Interviewer: The target is a Toprim domain-containing protein from Nostocales: MGYALGTKRTKGWFYFYLGGKPTDEIHSCVLCKSPIDALSCGALGIAANSGMPQTRMMFLAVDSPKSLPLDFLSKVRAITVACSHDDMGRSMAQAIKELLPHSNIVQPQALDWNAELLQYSRQEKVRLQEAEKKKNRGLER

The starting minibinder is: MNFYFEDLGVEFHFPDDSSNDELLEDVLDLLSNGDFDKAEDLVQKYAKKNKGKDDDSKAISFLLFIIKFFIFLAKFK

This is the structural model for those sequences.
């Protein structure tokens, strides 16, 4: 069960939950401007934790501060505003911060969170290839 | 629409978008069965049939990303 987000949009929102148990109260919510960025943030979070988070996390894609489910979000303990590393993302993040002052803004080091995930994936592929080479050399001894 | 993937520990909520709901449901069903290759093949076949449409290009990119996300989750199961 999740909280009702309201009916401000005709078609609703893209969002997903990770971690905890399905019946747990939502501990934190990550706000992104697109579904791909929300998925990217989820994947990076799992990678950083080396597994599923221990608390119930929500990842919510919104295309405008005007479409935010503010009644719901005002009751969530921790809100992270994860907007892209450009002028539009910074402007959106600031507008969201004004509506939700308890939120915290994070930026990717790359242009956006999808680019950040792709960079992580490339680095992980190289690390695994080098680990496999070292393992094979060890077996030859 | 709502999809709960107990084995992967993830719960998705998709907006109602009639233009791609059938394809999305088919892809998600294949992913729930662990048929990642079949899911990718289905999306690639759709992409070849509908080449050159902008709305389809965004939907195809999203579906391919969903598949990659599920493959990623399977590593941490």

Designer: All structures and binding changes here come from a model's predictions, not from measurements.

Interviewer: Should I prioritize P15V with F76A in the binder?

Designer: No, predicted binding falls sharply. Loop residue P15 touches target W13 and F14; valine keeps only W13. On helix 3, alanine gives up F76's packing against target I46, A47 and S50. Either loss could matter.

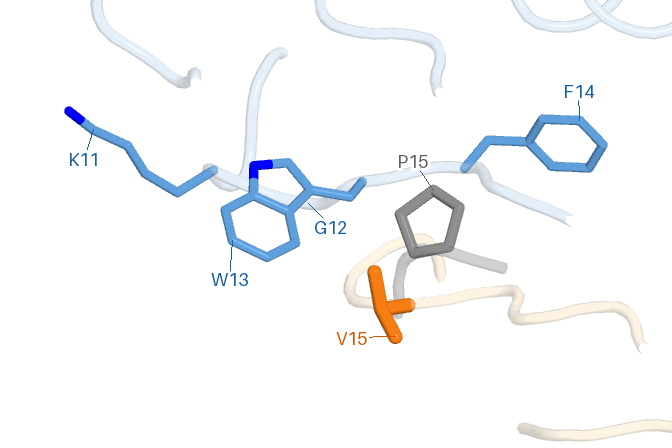
P15V beside target W13 and F14, with the old side chain gray, the new one orange and target residues blue. Throughout, dashed lines are the polar contacts of just the one model drawn; the text goes by what most predictions agree on, which may be fewer bonds.

Interviewer: Might V10F with E11R bind more poorly?

Designer: Yes, much poorer binding is expected. On strand 2, phenylalanine adds target M52 to valine's L18 contact. Arginine keeps the backbone pairing with target Y17 but replaces a salt bridge to R56 with a like charge. This step cannot separate bulk from charge.

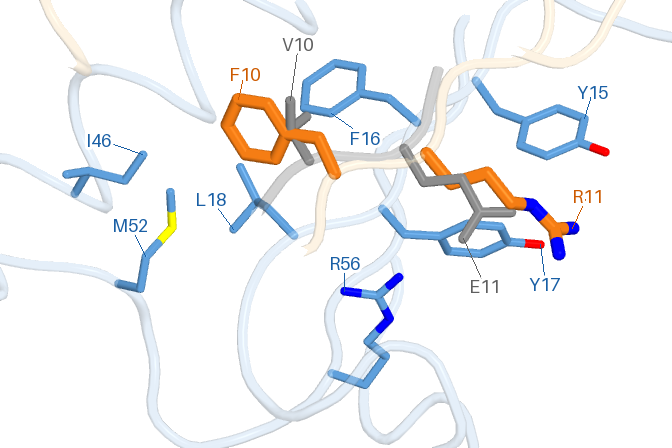
V10F and E11R near target Y17, L18, M52 and R56.

Interviewer: With V10I and F14Y, does the binder hold on any differently?

Designer: Yes, its predicted hold weakens. Isoleucine reaches target M52 as well as L18, and tyrosine still lies against the target's own F14. These contacts don't explain the decline.

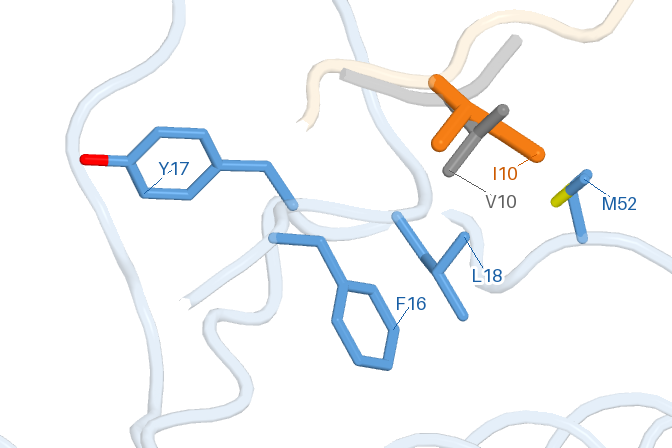
V10I beside target L18 and M52.

Interviewer: Do F65Y and L73F favour binding?

Designer: They disfavour it in the model. Tyrosine 65 gains a hydrogen bond to target N114 but leaves L39. Phenylalanine 73 adds target I46 to its M52 contact, while binder F72 loses I46. Larger side chains may crowd this face of helix 3.

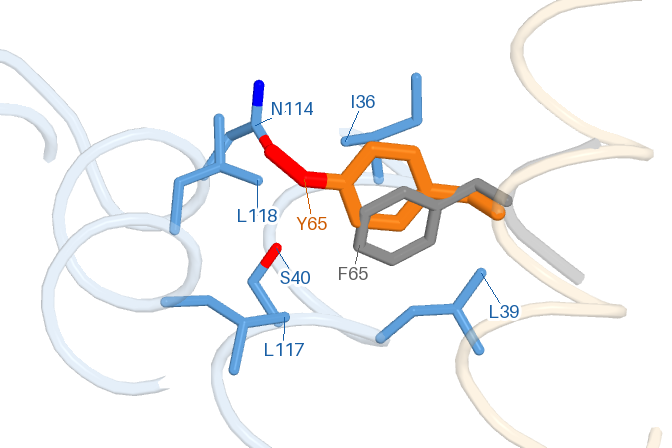
F65Y among target I36, L39 and N114.

Interviewer: Assume G9V and H13I are introduced. Is binding predicted to drop?

Designer: Yes, steeply, and the binder shifts. H13 hydrogen-bonds to target Y15, including backbone to backbone, and rests against Y15 and Y17; isoleucine touches only W13. Position 9 makes little contact either way. Disrupted strand pairing is a plausible cause.

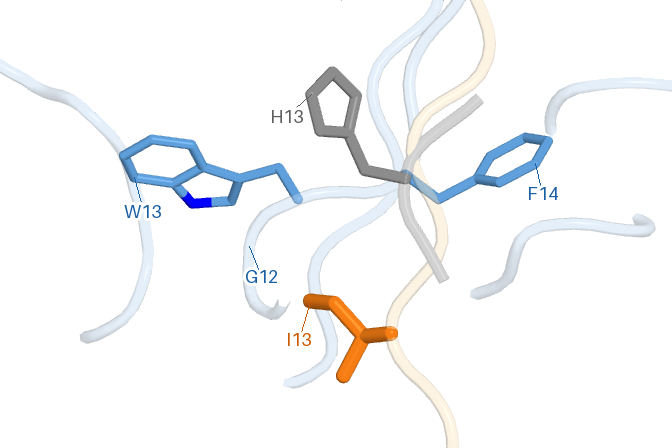
H13I near target W13 and F14, with the old binder laid onto the new pose.

Interviewer: Are F62I and F65H likely to make the binder stickier?

Designer: Yes, likely stickier, so this becomes the parent. Isoleucine 62 keeps target P35 but leaves F14, and histidine 65 retains I36 while dropping L39 and N114. Binder F69 gains target G42. Contacts mostly shrink, so perhaps smaller side chains let helix 3 settle better.

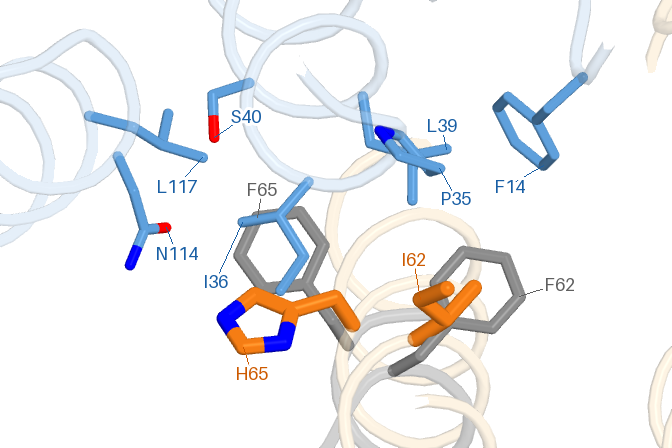
F62I and F65H near target F14, P35, I36 and L39.

Interviewer: Should I prioritize V10A with I66V?

Designer: There's no particular reason to; predicted binding is about unchanged, so the parent stays. Alanine only grazes target L18, and valine 66 keeps L39. Binder E11 loses its salt bridge, but new contacts, including binder L8 against target M52, may compensate.

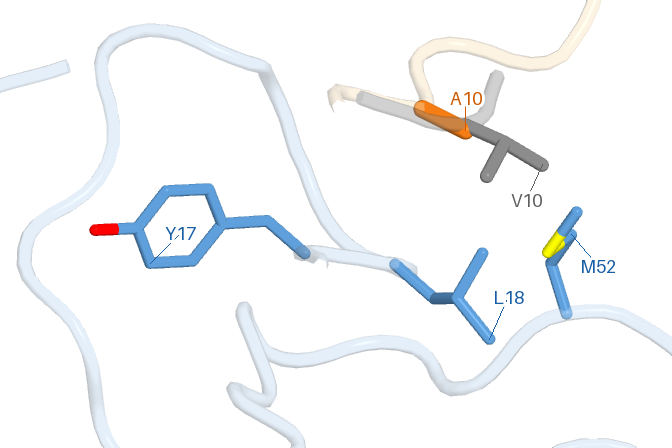
V10A beside target Y17 and L18.

Interviewer: Might D16E with L73I bind more poorly?

Designer: No, binding should be similar. Glutamate preserves the backbone hydrogen bond to target K11, which needs no particular side chain. Isoleucine stays on target I46 and lets go of M52. Neither is carried forward from this step.

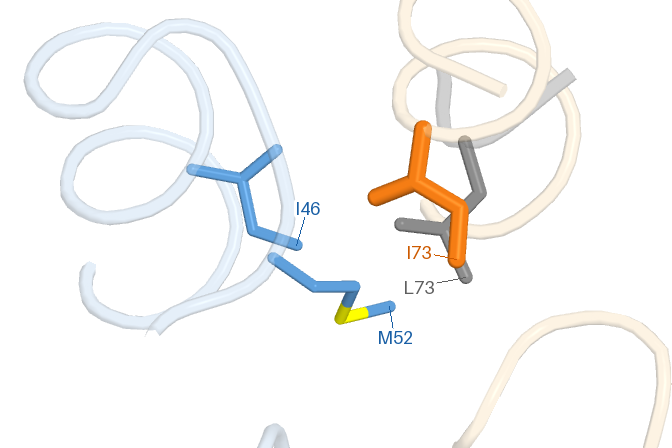
L73I near target I46 and M52.

Interviewer: Do F12L and L73F change the binder's hold?

Designer: Yes, it is predicted to lose much of it. F12 spans target F14, F16 and L39, whereas leucine reaches only F16. Phenylalanine 73 keeps leucine's partners, target I46 and M52. The lost aromatic coverage is a suspect, but L73F also features in an earlier decline.

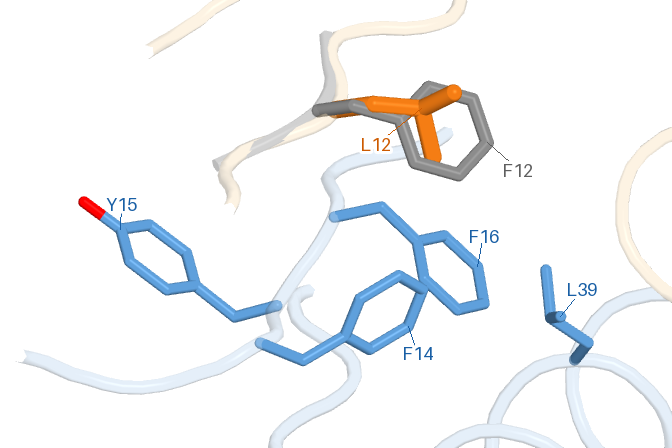
F12L beside target F14, F16 and L39.

Interviewer: Comment on whether H13L with F72R favours binding.

Designer: The pair strongly disfavours predicted binding. Leucine keeps the backbone pairing with target Y15 but loses histidine's additional hydrogen bond and the Y17 contact. F72 covers target A43, L117 and Y120; arginine keeps only L117, and its charge probably suits that nonpolar patch poorly.

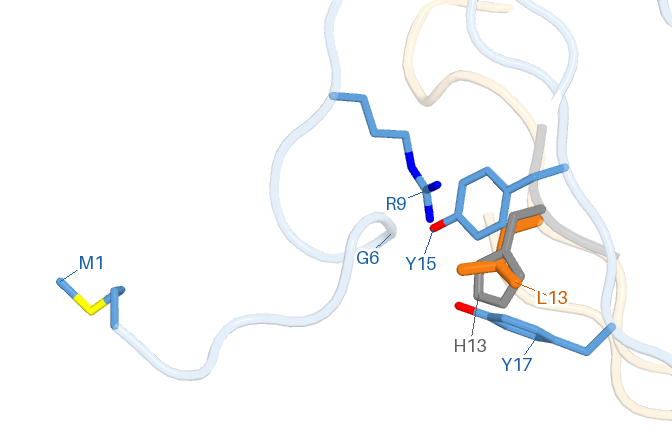
H13L near target G6, Y15 and Y17.

Interviewer: Assume F69L and L73I go in. Is binding predicted to drop?

Designer: No, it's predicted to rise, making this the new parent. Leucine 69 trades target L39 for F16 while keeping L18, G42 and A43; isoleucine 73 keeps I46 and M52. The binder repositions, and its H65 now touches target L39 and hydrogen-bonds to N114. L73I was neutral alongside D16E, which hints at F69L without isolating it.

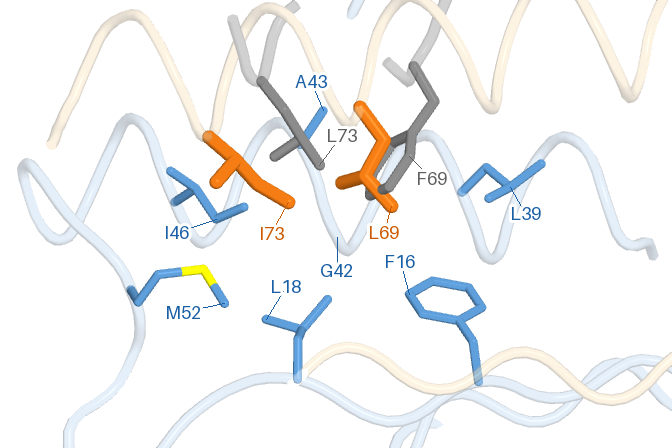
F69L and L73I among target F16, L18, G42, A43, I46 and M52.

Interviewer: Is D16N with F72L likely to be stickier?

Designer: No, likely about the same, and the parent stays. Asparagine swaps contact with target K11 for a hydrogen bond to the T10 backbone. Leucine keeps target A43 but loses A47, L117 and Y120, so the full ring seems dispensable here.

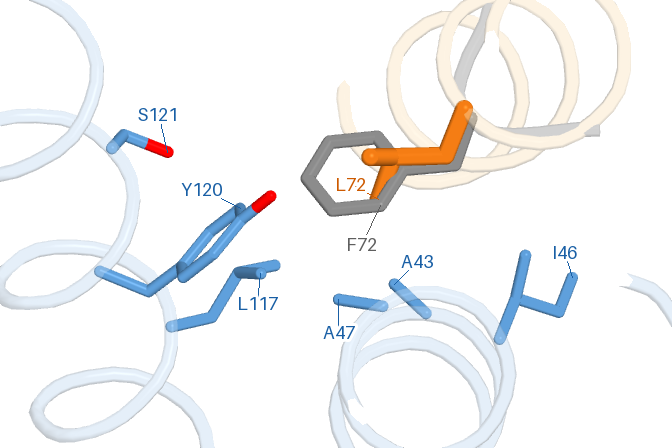
F72L near target A43, A47, L117 and Y120.

Interviewer: Should I prioritize F14H with F72H?

Designer: No, computed binding falls a long way. Histidine 14 still meets target F14, and histidine 72 keeps only target A43, just as leucine does. Contacts alone don't explain the difference; one or both sites may prefer a nonpolar side chain.

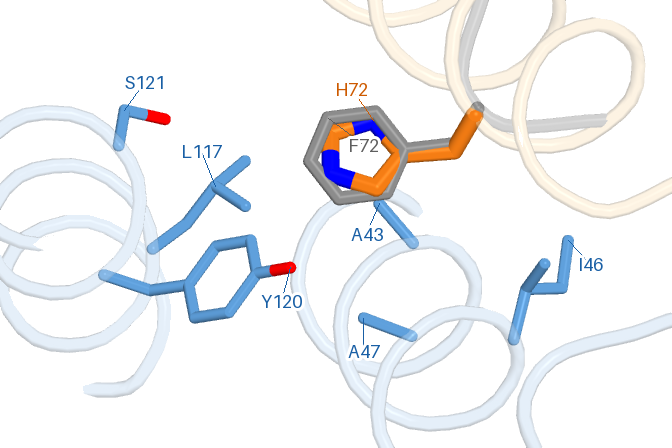
F72H near target A43, A47, L117 and Y120.

Interviewer: Might E11R with D16E bind more poorly?

Designer: No, similar binding is expected, and the parent stays. Arginine again loses the salt bridge to target R56 but keeps the Y17 pairing, while glutamate 16 makes a backbone hydrogen bond with target K11. The bridge looks optional, which casts suspicion on V10F in the earlier pair, although the parent differs.

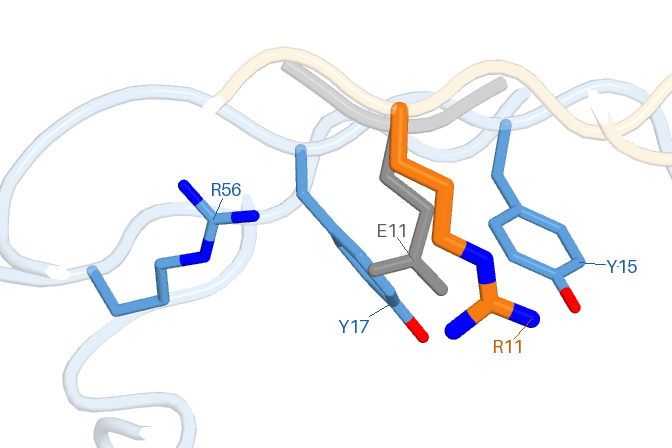
E11R beside target Y17 and R56.

Interviewer: If we swap in E6D and F76H, does the hold change?

Designer: Not really; the prediction is much as before, so neither is kept. Loop residue 6 goes from brushing target P22 to resting on it. Histidine 76 retains target I46, A47 and S50, suggesting that a polar ring can serve here.

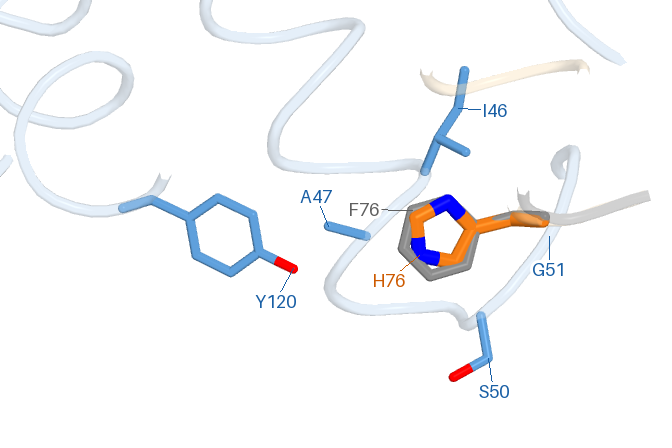
F76H against target I46, A47 and S50.

Interviewer: Do P15S and L69G favour binding?

Designer: They heavily disfavour it in the model. Serine gains a backbone hydrogen bond to target W13 but loses proline's G12 and F14 contacts. Glycine abandons all of leucine's packing and may loosen the helix. The binder shifts, with its I62 and H65 leaving target P35 and I36.

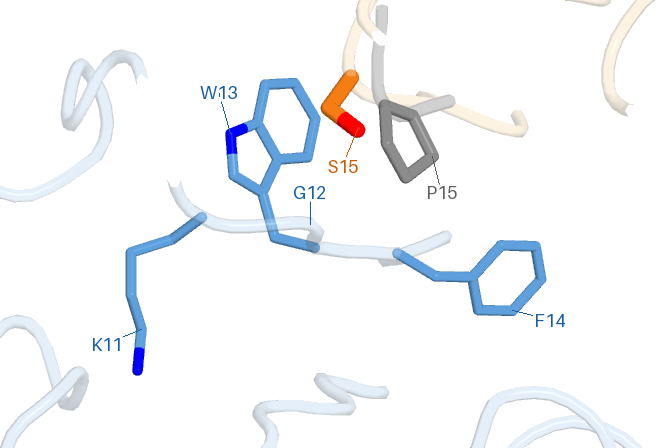
P15S near target G12, W13 and F14.

Interviewer: Which design comes out best overall?

Designer: The one carrying F62I, F65H, F69L and L73I, predicted to bind far better than the start, with a confidently modelled interface: MNFYFEDLGVEFHFPDDSSNDELLEDVLDLLSNGDFDKAEDLVQKYAKKNKGKDDDSKAISILLHIIKLFIFIAKFK

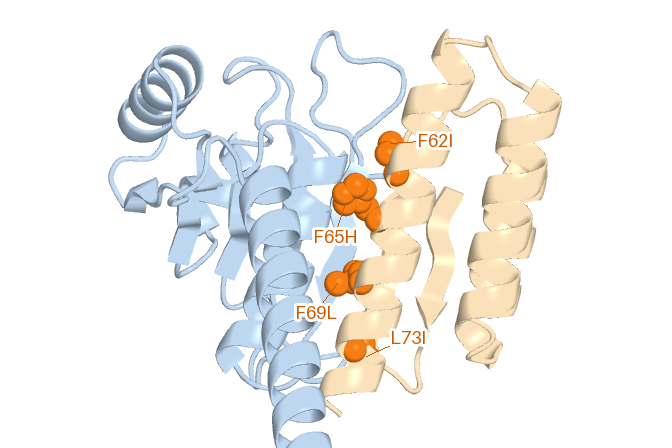
The final complex, with the target pale blue, the binder pale orange and side chains that differ from the start as orange spheres.

Interviewer: What does this target want from a binder?

Designer: The predictions favour a paired strand beside a snug, largely nonpolar helix. On the strand, binder positions 11 and 13 pair with the backbone of target Y17 and Y15. Keep H13, F12 against target F16, F14 against target F14, and P15 against target W13. Position 10 seems best kept small, while 11 and 16 tolerate some change.

On the helix, the model prefers moderate bulk: I62 on target P35, H65 by I36 and N114, L69 among F16, L18, G42 and A43, and I73 on I46 and M52. Binder position 72 accepts phenylalanine or leucine, and 76 phenylalanine or histidine.

Avoid aromatics at 10 and 73, polar or charged side chains at 14 and 72, and stripping 69 or 76 down to glycine or alanine. Because every substitution comes paired with another, these preferences are inferences.